The starting design is a 77-residue minibinder that lays three helices and their connecting loops against its target, an ATPase component.

Target sequence: MLRVENLSHAFKNGPETTQVLHSVSFRVQRGEMVALLGSSGSGKSTLLNLMAGLMKPTEGSIYIADQNIVTMNENQLAEFRRGHIGFIFQAYELIANLTVRENVELPLIFQGVAPSERKAKAVRLLEQVGLPDKSELFTSQLSGGQQQRVSIARSLITDPSVIFADEPTGNLDTRTEEEIIAILKQLNKTMNTTFIIVTHEQEVAAQTKRILTLRDGHLHDDSPAPEQAREEAVLSGGENR

Starting binder sequence: MEKKVRVIYGDEEMELTPAELFRLLQKLREKKGIKLPVEDIQGALETEFDDPEDKRIVRKYIEEVEEKFGVEIEKLN

This is the structural model for those sequences.
């Protein structure tokens, strides 16, 4: 579970201080696929970087896997990111001088996993993202959609507690976008992977069952379709009614 | 034991821990709009790699970071 409590952040730009996030609070359950929807300037990138442990907030707390990452020192945070946080980037961010398999393996190399074990995991993940037999290619031999599938596999190889996807279809045409979103949905279902998809596109957000909208540094929970919300309320009827 | 690296950036030469280098790269990433993942740079510099294949792969990762950020990174033993 990811839990954000009273999260605020401000930047100094010379003599000026700009508050970008204003007491943001929300929860994401294990196995959820959630969209974080916001326009340019909404603070969505700042919120992403804070949740991913890449920045420390001005105020508030962030819990991932029941650990408050805000209180960690730099070494603890680096170890926590390696084991618990996966990333999917808009521009894939693959290492050009490594093969597809080596790109996918890279996080496990930093964890000290033996070559035979990490190679086997990487090949299996490449199969799961629809890239069998592509392991020994270089990324320049792949389409953008195929490169994003490699990036998805890389994000999964450490079995993270949460994956942050930063505009994961922003460089893709509509058909390829649909394919990538379908892969994320399948992985969410079959592997119970927790995804937070950061996007400015309503159509991408609508592919998730839960949308968190960030406007001018304030978060709004634009809950999923009424049918899903009614079903959850009925099932929670064990509380005092 | 506190590991240090020598980092050259423009005209500046620095001795940094891997954690300090990570923070420098994060600042440069935000300032220049670089998207390359740098969260693994600490592990790459703090971990001893014995396997020649691992050494090669990690070196290529570090070289990509050096190229993208315009820095030189040298491990200090």
């Amino acid at each position: 579970m990811l839990r954000v409590e009273n999260l605020s952040h401000a930047f100094k730009n010379g003599p000026e201080t700009t508050q970008v996030l204003h007491s943001v609070s929300f929860r994401v359950q294990r196995g959820e696929m959630v969209a974080l929807l916001g326009s340019s300037g909404s603070g969505k990138s700042t919120l992403l970087n804070l949740m991913a442990g890449l920045m420390k907030p001005t105020e508030g707390s962030i819990y991932i896997a029941d650990q408050n990452i805000v209180t960690m020192n730099e070494n603890q945070l680096a170890e926590f990111r390696r084991g618990h946080i996966g990333f999917i980037f808009q521009a894939y961010e693959l290492i050009a001088n490594l093969t597809v398999r080596e790109n996918v393996e890279l996080p496990l190399i930093f964890q000290g996993v033996a070559p035979s074990e990490r190679k086997a995991k990487a090949v299996r993940l490449l199969e799961q993202v629809g890239l069998p037999d592509k392991s020994e290619l270089f990324t320049s031999q792949l389409s953008g959609g195929q490169q994003q599938r490699v990036s998805i596999a890389r994000s999964l190889i450490t079995d993270p507690s949460v994956i942050f996807a930063d505009e994961p279809t922003g460089n893709l045409d509509t058909r390829t976008e649909e394919e990538i979103i379908a892969i994320l949905k399948q992985l969410n279902k079959t592997m119970n992977t927790t995804f937070i998809i950061v996007t400015h596109e309503q159509e991408v957000a609508a592919q998730t069952k839960r949308i968190l909208t960030l406007r001018d540094g304030h978060l709004h929970d634009d809950s999923p379709a009424p049918e899903q919300a009614r079903e959850e309320a009925v099932l929670s009827g064990g509380e005092n009614r | 034991m506190e590991k240090k690296v020598r980092v050259i950036y423009g005209d500046e030469e620095m001795e940094l821990t891997p954690a300090e280098l990570f923070r420098l790269l994060q600042k440069l990433r935000e300032k220049k709009g670089i998207k390359l993942p740098v969260e693994d740079i600490q592990g790459a510099l703090e971990t001893e790699f014995d396997d020649p294949e691992d050494k090669r792969i990690v070196r290529k990762y570090i070289e990509e970071v050096e190229e993208k950020f315009g820095v030189e990174i040298e491990k200090l033993n």

The first helix sits by target Leu54, Glu74 and Arg81, and the following loop passes target Glu93. The second helix reaches target Phe87 and Phe110, while the third covers target Ile95, Leu98 and Ile109, with salt bridges alongside. All structures and changes in binding described here are computed, not measured. Each candidate is made from and compared with the reference, the best design so far.

## Candidate 1: positions 26 and 36

The binder takes leucine in place of Gln26, which grazes target Leu54, and tyrosine in place of Leu36, whose backbone hydrogen-bonds to target Glu93. Status of the pair: predicted affinity retained from the reference.

Leu26 reaches Leu54 no better, and Tyr36 rests against Glu93 without the hydrogen bond. Neither is kept.

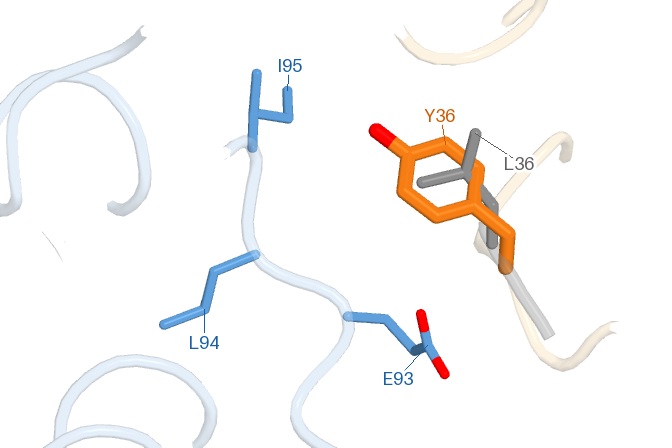
Tyrosine (new, orange) in place of binder Leu36 (old, gray), with target Glu93, Leu94 and Ile95 in blue. The close-ups each come from a single predicted structure, whose polar contacts are dashed; only those that persist from model to model count as bonds in the text.

## Candidate 2: position 61

Phenylalanine stands in place of Tyr61, a third-helix residue lying against target Ile95, Leu106 and Phe110. Basically, the substitution leaves predicted binding about where it was.

The ring still meets Ile95 and Phe110, though not Leu106, suggesting that the hydroxyl matters little here. The reference keeps its tyrosine.

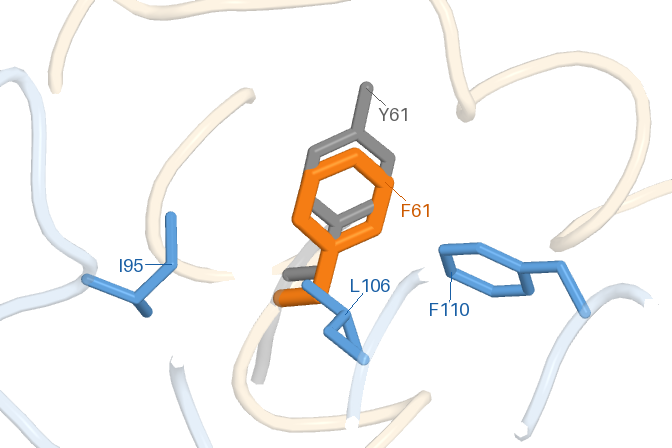
Phenylalanine in place of binder Tyr61, beside target Ile95, Leu106 and Phe110.

## Candidate 3: position 44

The second helix receives leucine in place of Ala44, whose methyl group touches target Phe110. With leucine, this binder is predicted to grip the target worse.

Leu44 finds no additional partner, and binder Arg23 loses its hydrogen bond to the backbone of target Leu54. The extra bulk may shift the binder's seating. Alanine stays.

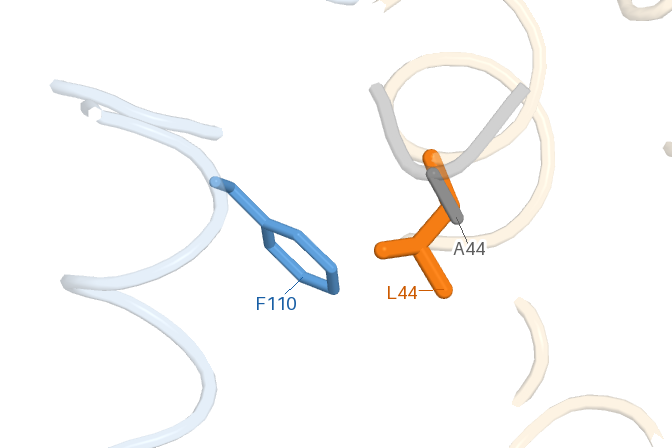
Leucine in place of binder Ala44, beside target Phe110.

## Candidate 4: position 60

Glutamine goes in place of Lys60, which lies along target Asn97 and Leu98 from the third helix and hydrogen-bonds to the Asn97 backbone. Modelled affinity holds at about the reference level.

Gln60 keeps both neighbours and also hydrogen-bonds to Asn97, so the positive charge seems dispensable. Binder Arg23 again loses its hydrogen bond, which suggests that this loss alone does not explain the previous result. The reference stands.

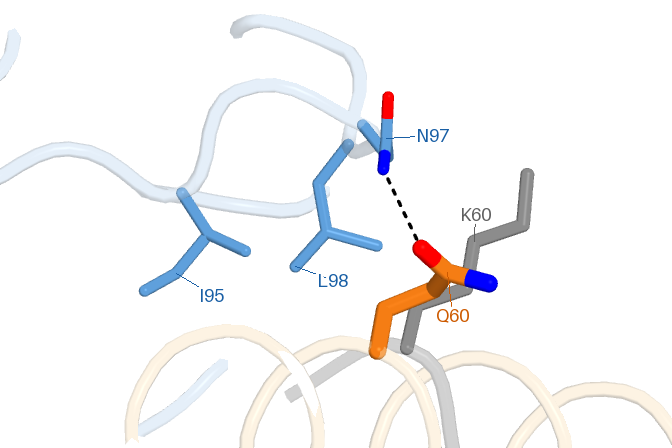
Glutamine in place of binder Lys60, with target Ile95, Asn97 and Leu98.

## Candidate 5: position 26

The first helix carries phenylalanine in place of Gln26, which only brushes target Leu54. In essence, the substitution pushes predicted binding upward.

Phe26 settles against target Asn49, Leu54 and Met55, although binder Lys60 loses its hydrogen bond. The large ring probably covers a mostly nonpolar patch that glutamine, and leucine in the first candidate, scarcely reach. This design becomes the reference.

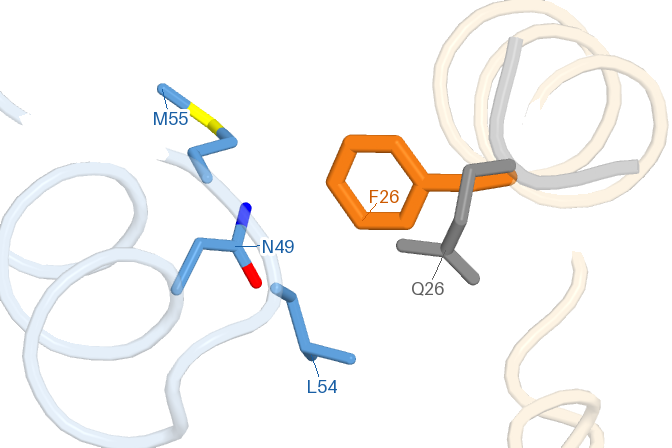
Phenylalanine in place of binder Gln26, with target Asn49, Leu54 and Met55.

## Candidate 6: positions 36 and 53

Arginine comes in place of Leu36, now lightly touching target Glu93 and Ile95, and tyrosine in place of Glu53, a third-helix acid near the similarly charged target Glu102. With both, the binder is expected to grip about the same.

Tyr53 hydrogen-bonds to Glu102. Arg36 meets target Phe89 and hydrogen-bonds to the Glu93 backbone, but approaches the positive target Arg154. One repulsion may simply replace another, and neither substitution is adopted.

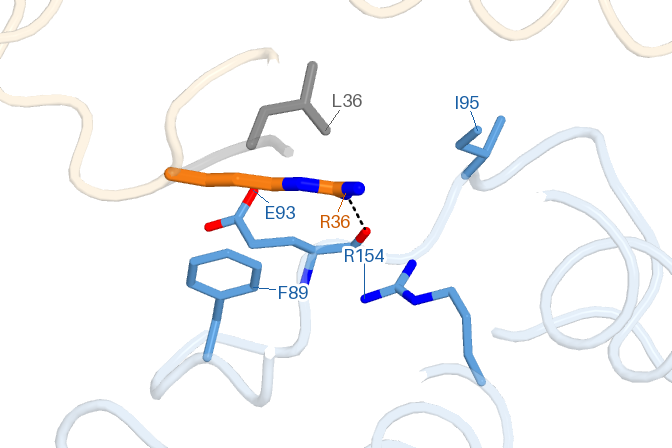
Arginine in place of binder Leu36, with target Phe89, Glu93, Ile95 and Arg154.

## Candidate 7: positions 22 and 61

Leucine appears in place of Phe22, which rests on target Leu54 and Arg81 from the first helix, together with phenylalanine in place of Tyr61, against target Ile95, Leu106 and Phe110. Status of the pair: predicted affinity greatly diminished.

Phe61 keeps those partners, but Leu22 only skims target Ala78 and Arg81, and binder Phe26 slips off target Asn49 and Met55. Since Phe61 is tolerated in the starting design, losing the ring at position 22 is the likelier cause, though that substitution is not tested alone. Both are dropped.

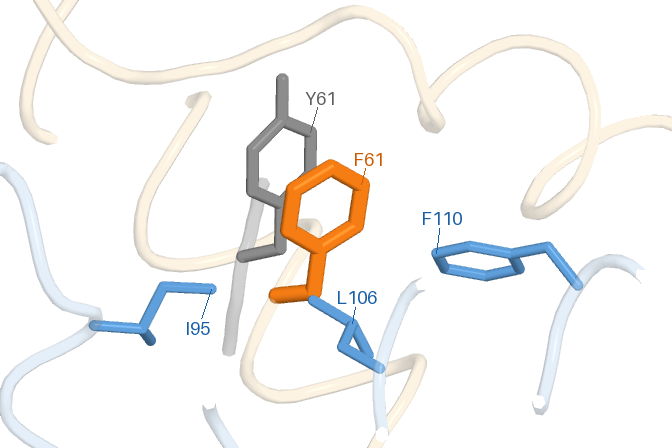
Phenylalanine in place of binder Tyr61, with target Ile95, Leu106 and Phe110.

## Candidate 8: positions 35 and 43

One proline goes in place of loop residue Lys35, which contacts target Glu93 and forms a salt bridge with target Asp166. Another goes in place of second-helix Gly43, which grazes target Arg82 and Phe110. Together they push computed binding upward.

Pro43 presses against Arg82 and Phe110, while Pro35 makes only faint contacts. Binder Arg29 gains a salt bridge to Glu93, and binder Phe26 leaves target Asn49 and Met55. Added packing or a stiffer backbone could explain the gain, but neither proline can be credited separately. Both enter the reference.

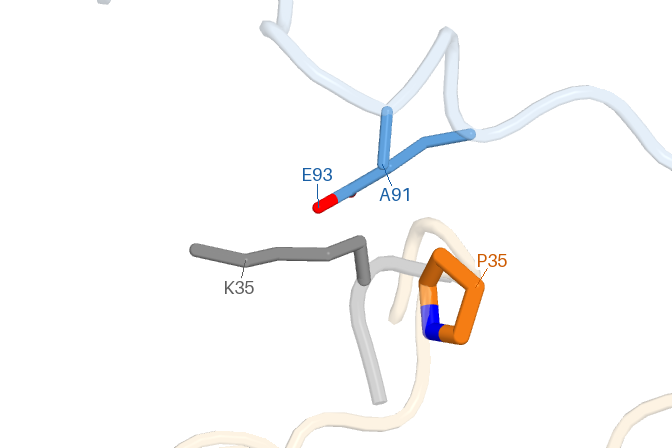
Proline in place of binder Lys35, with the old binder laid onto the new pose near target Ala91 and Glu93.

## Candidate 9: position 23

Methionine stands in place of Arg23, which hydrogen-bonds to the target Leu54 backbone and pairs with target Glu74, close to the positive target Arg81. With methionine, the binder's predicted grip is weaker.

Met23 merely brushes Glu74. The lost polar bonds apparently outweigh any relief of repulsion, so arginine remains.

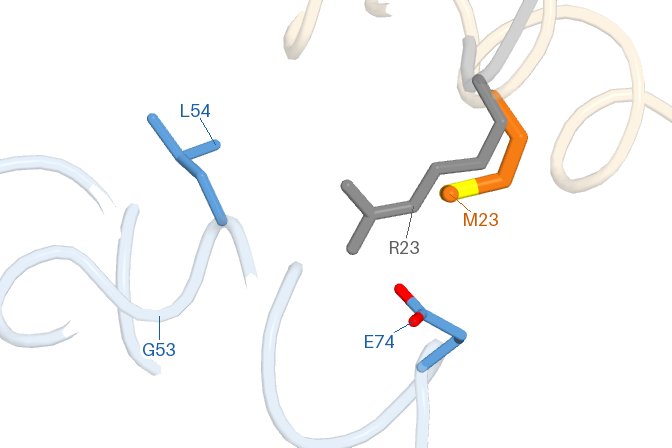
Methionine in place of binder Arg23, with target Gly53, Leu54 and Glu74.

## Candidate 10: positions 43 and 61

The binder takes tryptophan in place of Pro43, against target Arg82 and Phe110, and isoleucine in place of Tyr61, now resting on target Ile95. Modelled affinity is diminished versus the reference.

Trp43 keeps proline's partners, Ile61 trades Ile95 for target Leu106, and binder Val58 loses Phe110. Either crowding at position 43 or the missing ring at 61 could be responsible. Neither is carried forward.

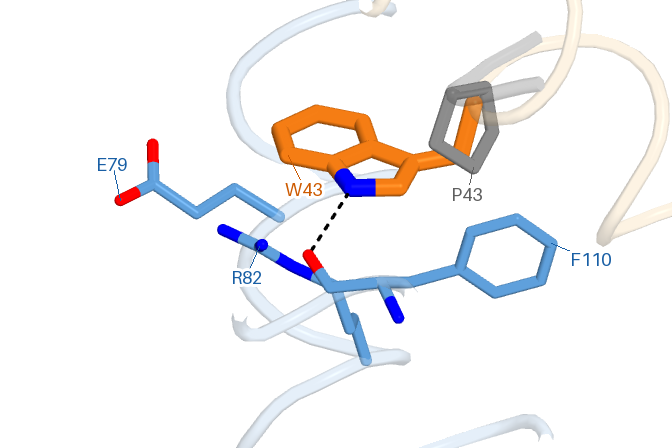
Tryptophan in place of binder Pro43, with target Glu79, Arg82 and Phe110.

## Candidate 11: position 56

The third helix has aspartate in place of Arg56, a salt-bridge partner of target Glu102. Basically, reversing the charge moves predicted binding neither up nor down.

Asp56 makes no lasting contact with the target. The bridge seems to contribute little, as is common where water competes for the charges. The reference is unchanged.

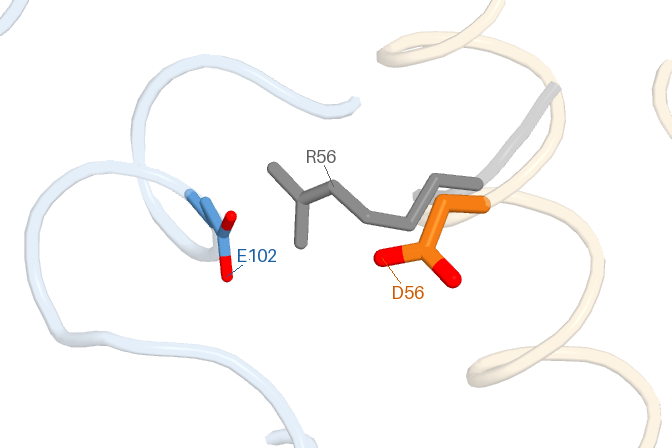
Aspartate in place of binder Arg56, with target Glu102.

## Candidate 12: positions 39 and 40

The second helix receives tyrosine in place of Glu39, which skims target Arg81, Phe87 and Phe89, and methionine in place of Asp40, which lies against target Phe110. With this pair, the binder is predicted to grip better.

Tyr39 nestles against Phe87 and Phe89, and Met40 spans target Leu106 and Phe110. Binder Phe22 and Phe26 also regain target Leu54 and Met55, respectively. These nonpolar surfaces probably suit the new side chains better than carboxylates, which are costly to strip of water. The individual shares are unknown, and both substitutions join the reference.

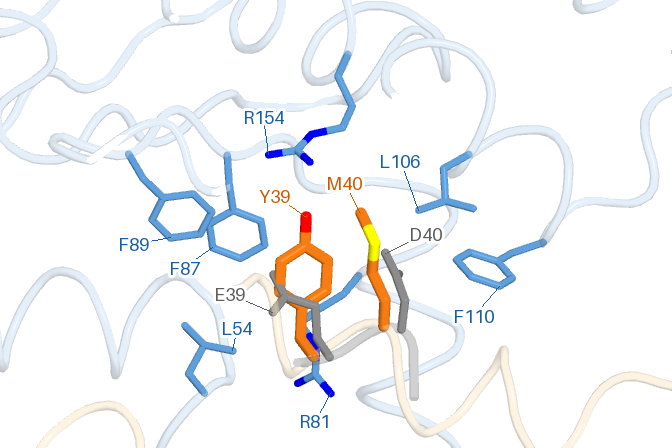
Tyrosine and methionine in place of binder Glu39 and Asp40, with target residues including Phe87, Phe89, Leu106 and Phe110.

## Candidate 13: positions 47 and 49

In the loop after the second helix, leucine goes in place of Thr47, which has no stable target contact, and tyrosine in place of Phe49, which covers target Ile109 and Phe110. Status of the pair: computed affinity essentially retained.

Leu47 reaches Phe110, and Tyr49 keeps both partners. Further contact may add little around an already well-covered ring. Neither is kept.

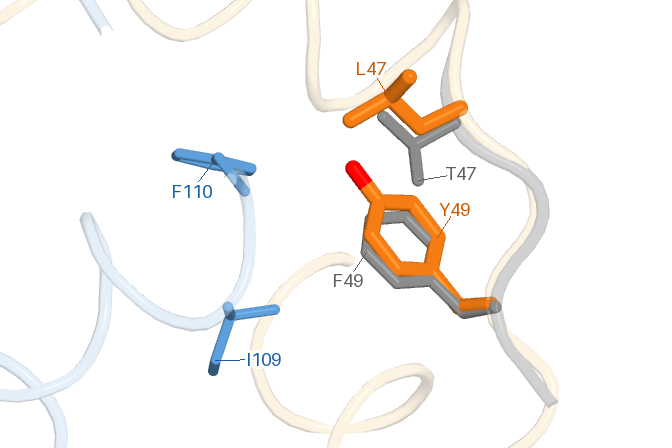
Leucine and tyrosine in place of binder Thr47 and Phe49, beside target Ile109 and Phe110.

## Candidate 14: position 37

Phenylalanine comes in place of Pro37, a loop residue lying on target Glu93 and Ile95. The substitution pushes predicted binding downward.

Phe37 has the same partners. Binder Met40 and Tyr61 gain contacts, but binder Arg29 loses its bridge to Glu93 and binder Ala19 leaves target Glu74. Compact, rigid proline may help seat the first helix, and it stays.

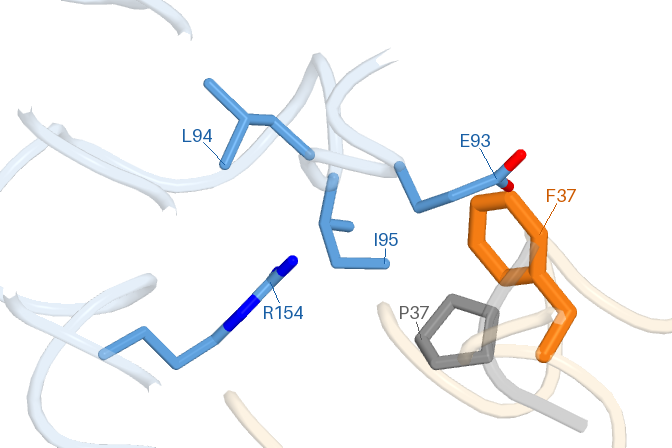
Phenylalanine in place of binder Pro37, with target Glu93, Leu94, Ile95 and Arg154.

## Candidate 15: positions 31 and 46

Glutamate stands in place of first-helix Lys31, which lacks a consistent target partner, and glutamine in place of second-helix Glu46, which grazes target Asn75. With both, the modelled grip is about the same.

Glu31 remains unengaged, while Gln46 hydrogen-bonds to Asn75, perhaps only replacing a bond to water. The reference stands.

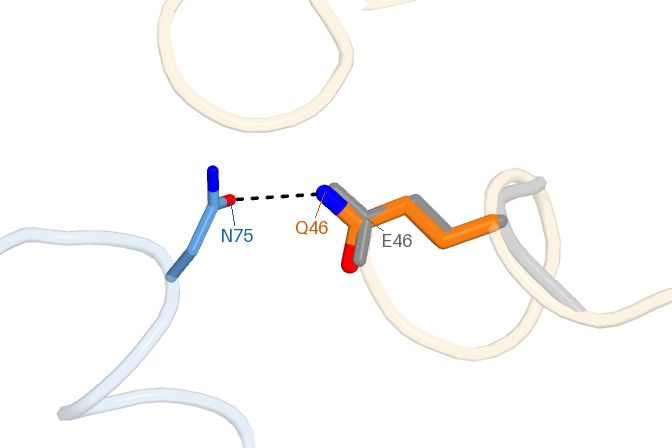
Glutamine in place of binder Glu46, beside target Asn75.

## The resulting design

The best design is candidate 12, predicted to bind far better than the start, with a confidently modelled interface. It carries the new residues Phe26, Pro35, Tyr39, Met40 and Pro43.

Final binder sequence: MEKKVRVIYGDEEMELTPAELFRLLFKLREKKGIPLPVYMIQPALETEFDDPEDKRIVRKYIEEVEEKFGVEIEKLN

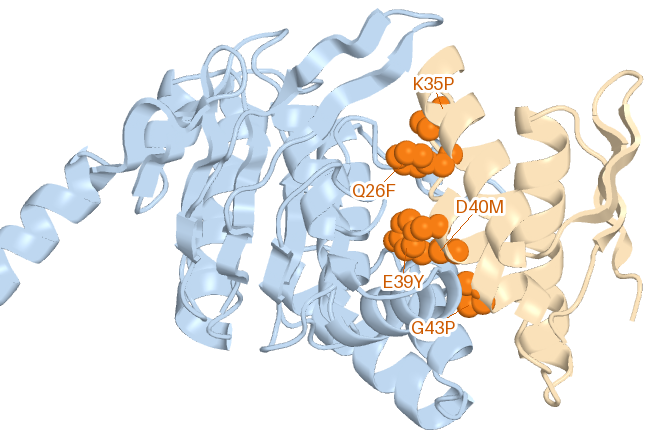
The whole final complex, with the target pale blue, the binder pale orange and side chains that differ from the start as orange spheres.

The predictions favor covering the target's nonpolar patches with side chains of fitting size. On the binder's first helix, that means aromatic rings at 22 and 26 over target Leu54 and Met55, with arginine at 23 to engage target Glu74 and the Leu54 backbone. On the second, they favor tyrosine and methionine together at 39 and 40, facing target Phe87, Phe89, Leu106 and Phe110. Prolines at 35 and 43 are favored as a pair, and either tyrosine or phenylalanine appears to serve at 61, beside target Ile95.

The predictions disfavor the acidic pair at 39 and 40, methionine at 23, added bulk at 37 or 44, and probably a smaller side chain at 22. The polar substitutions tried at binder positions 46, 53, 56 and 60 bring little computed change, so fit against the nonpolar patches appears to deserve attention first.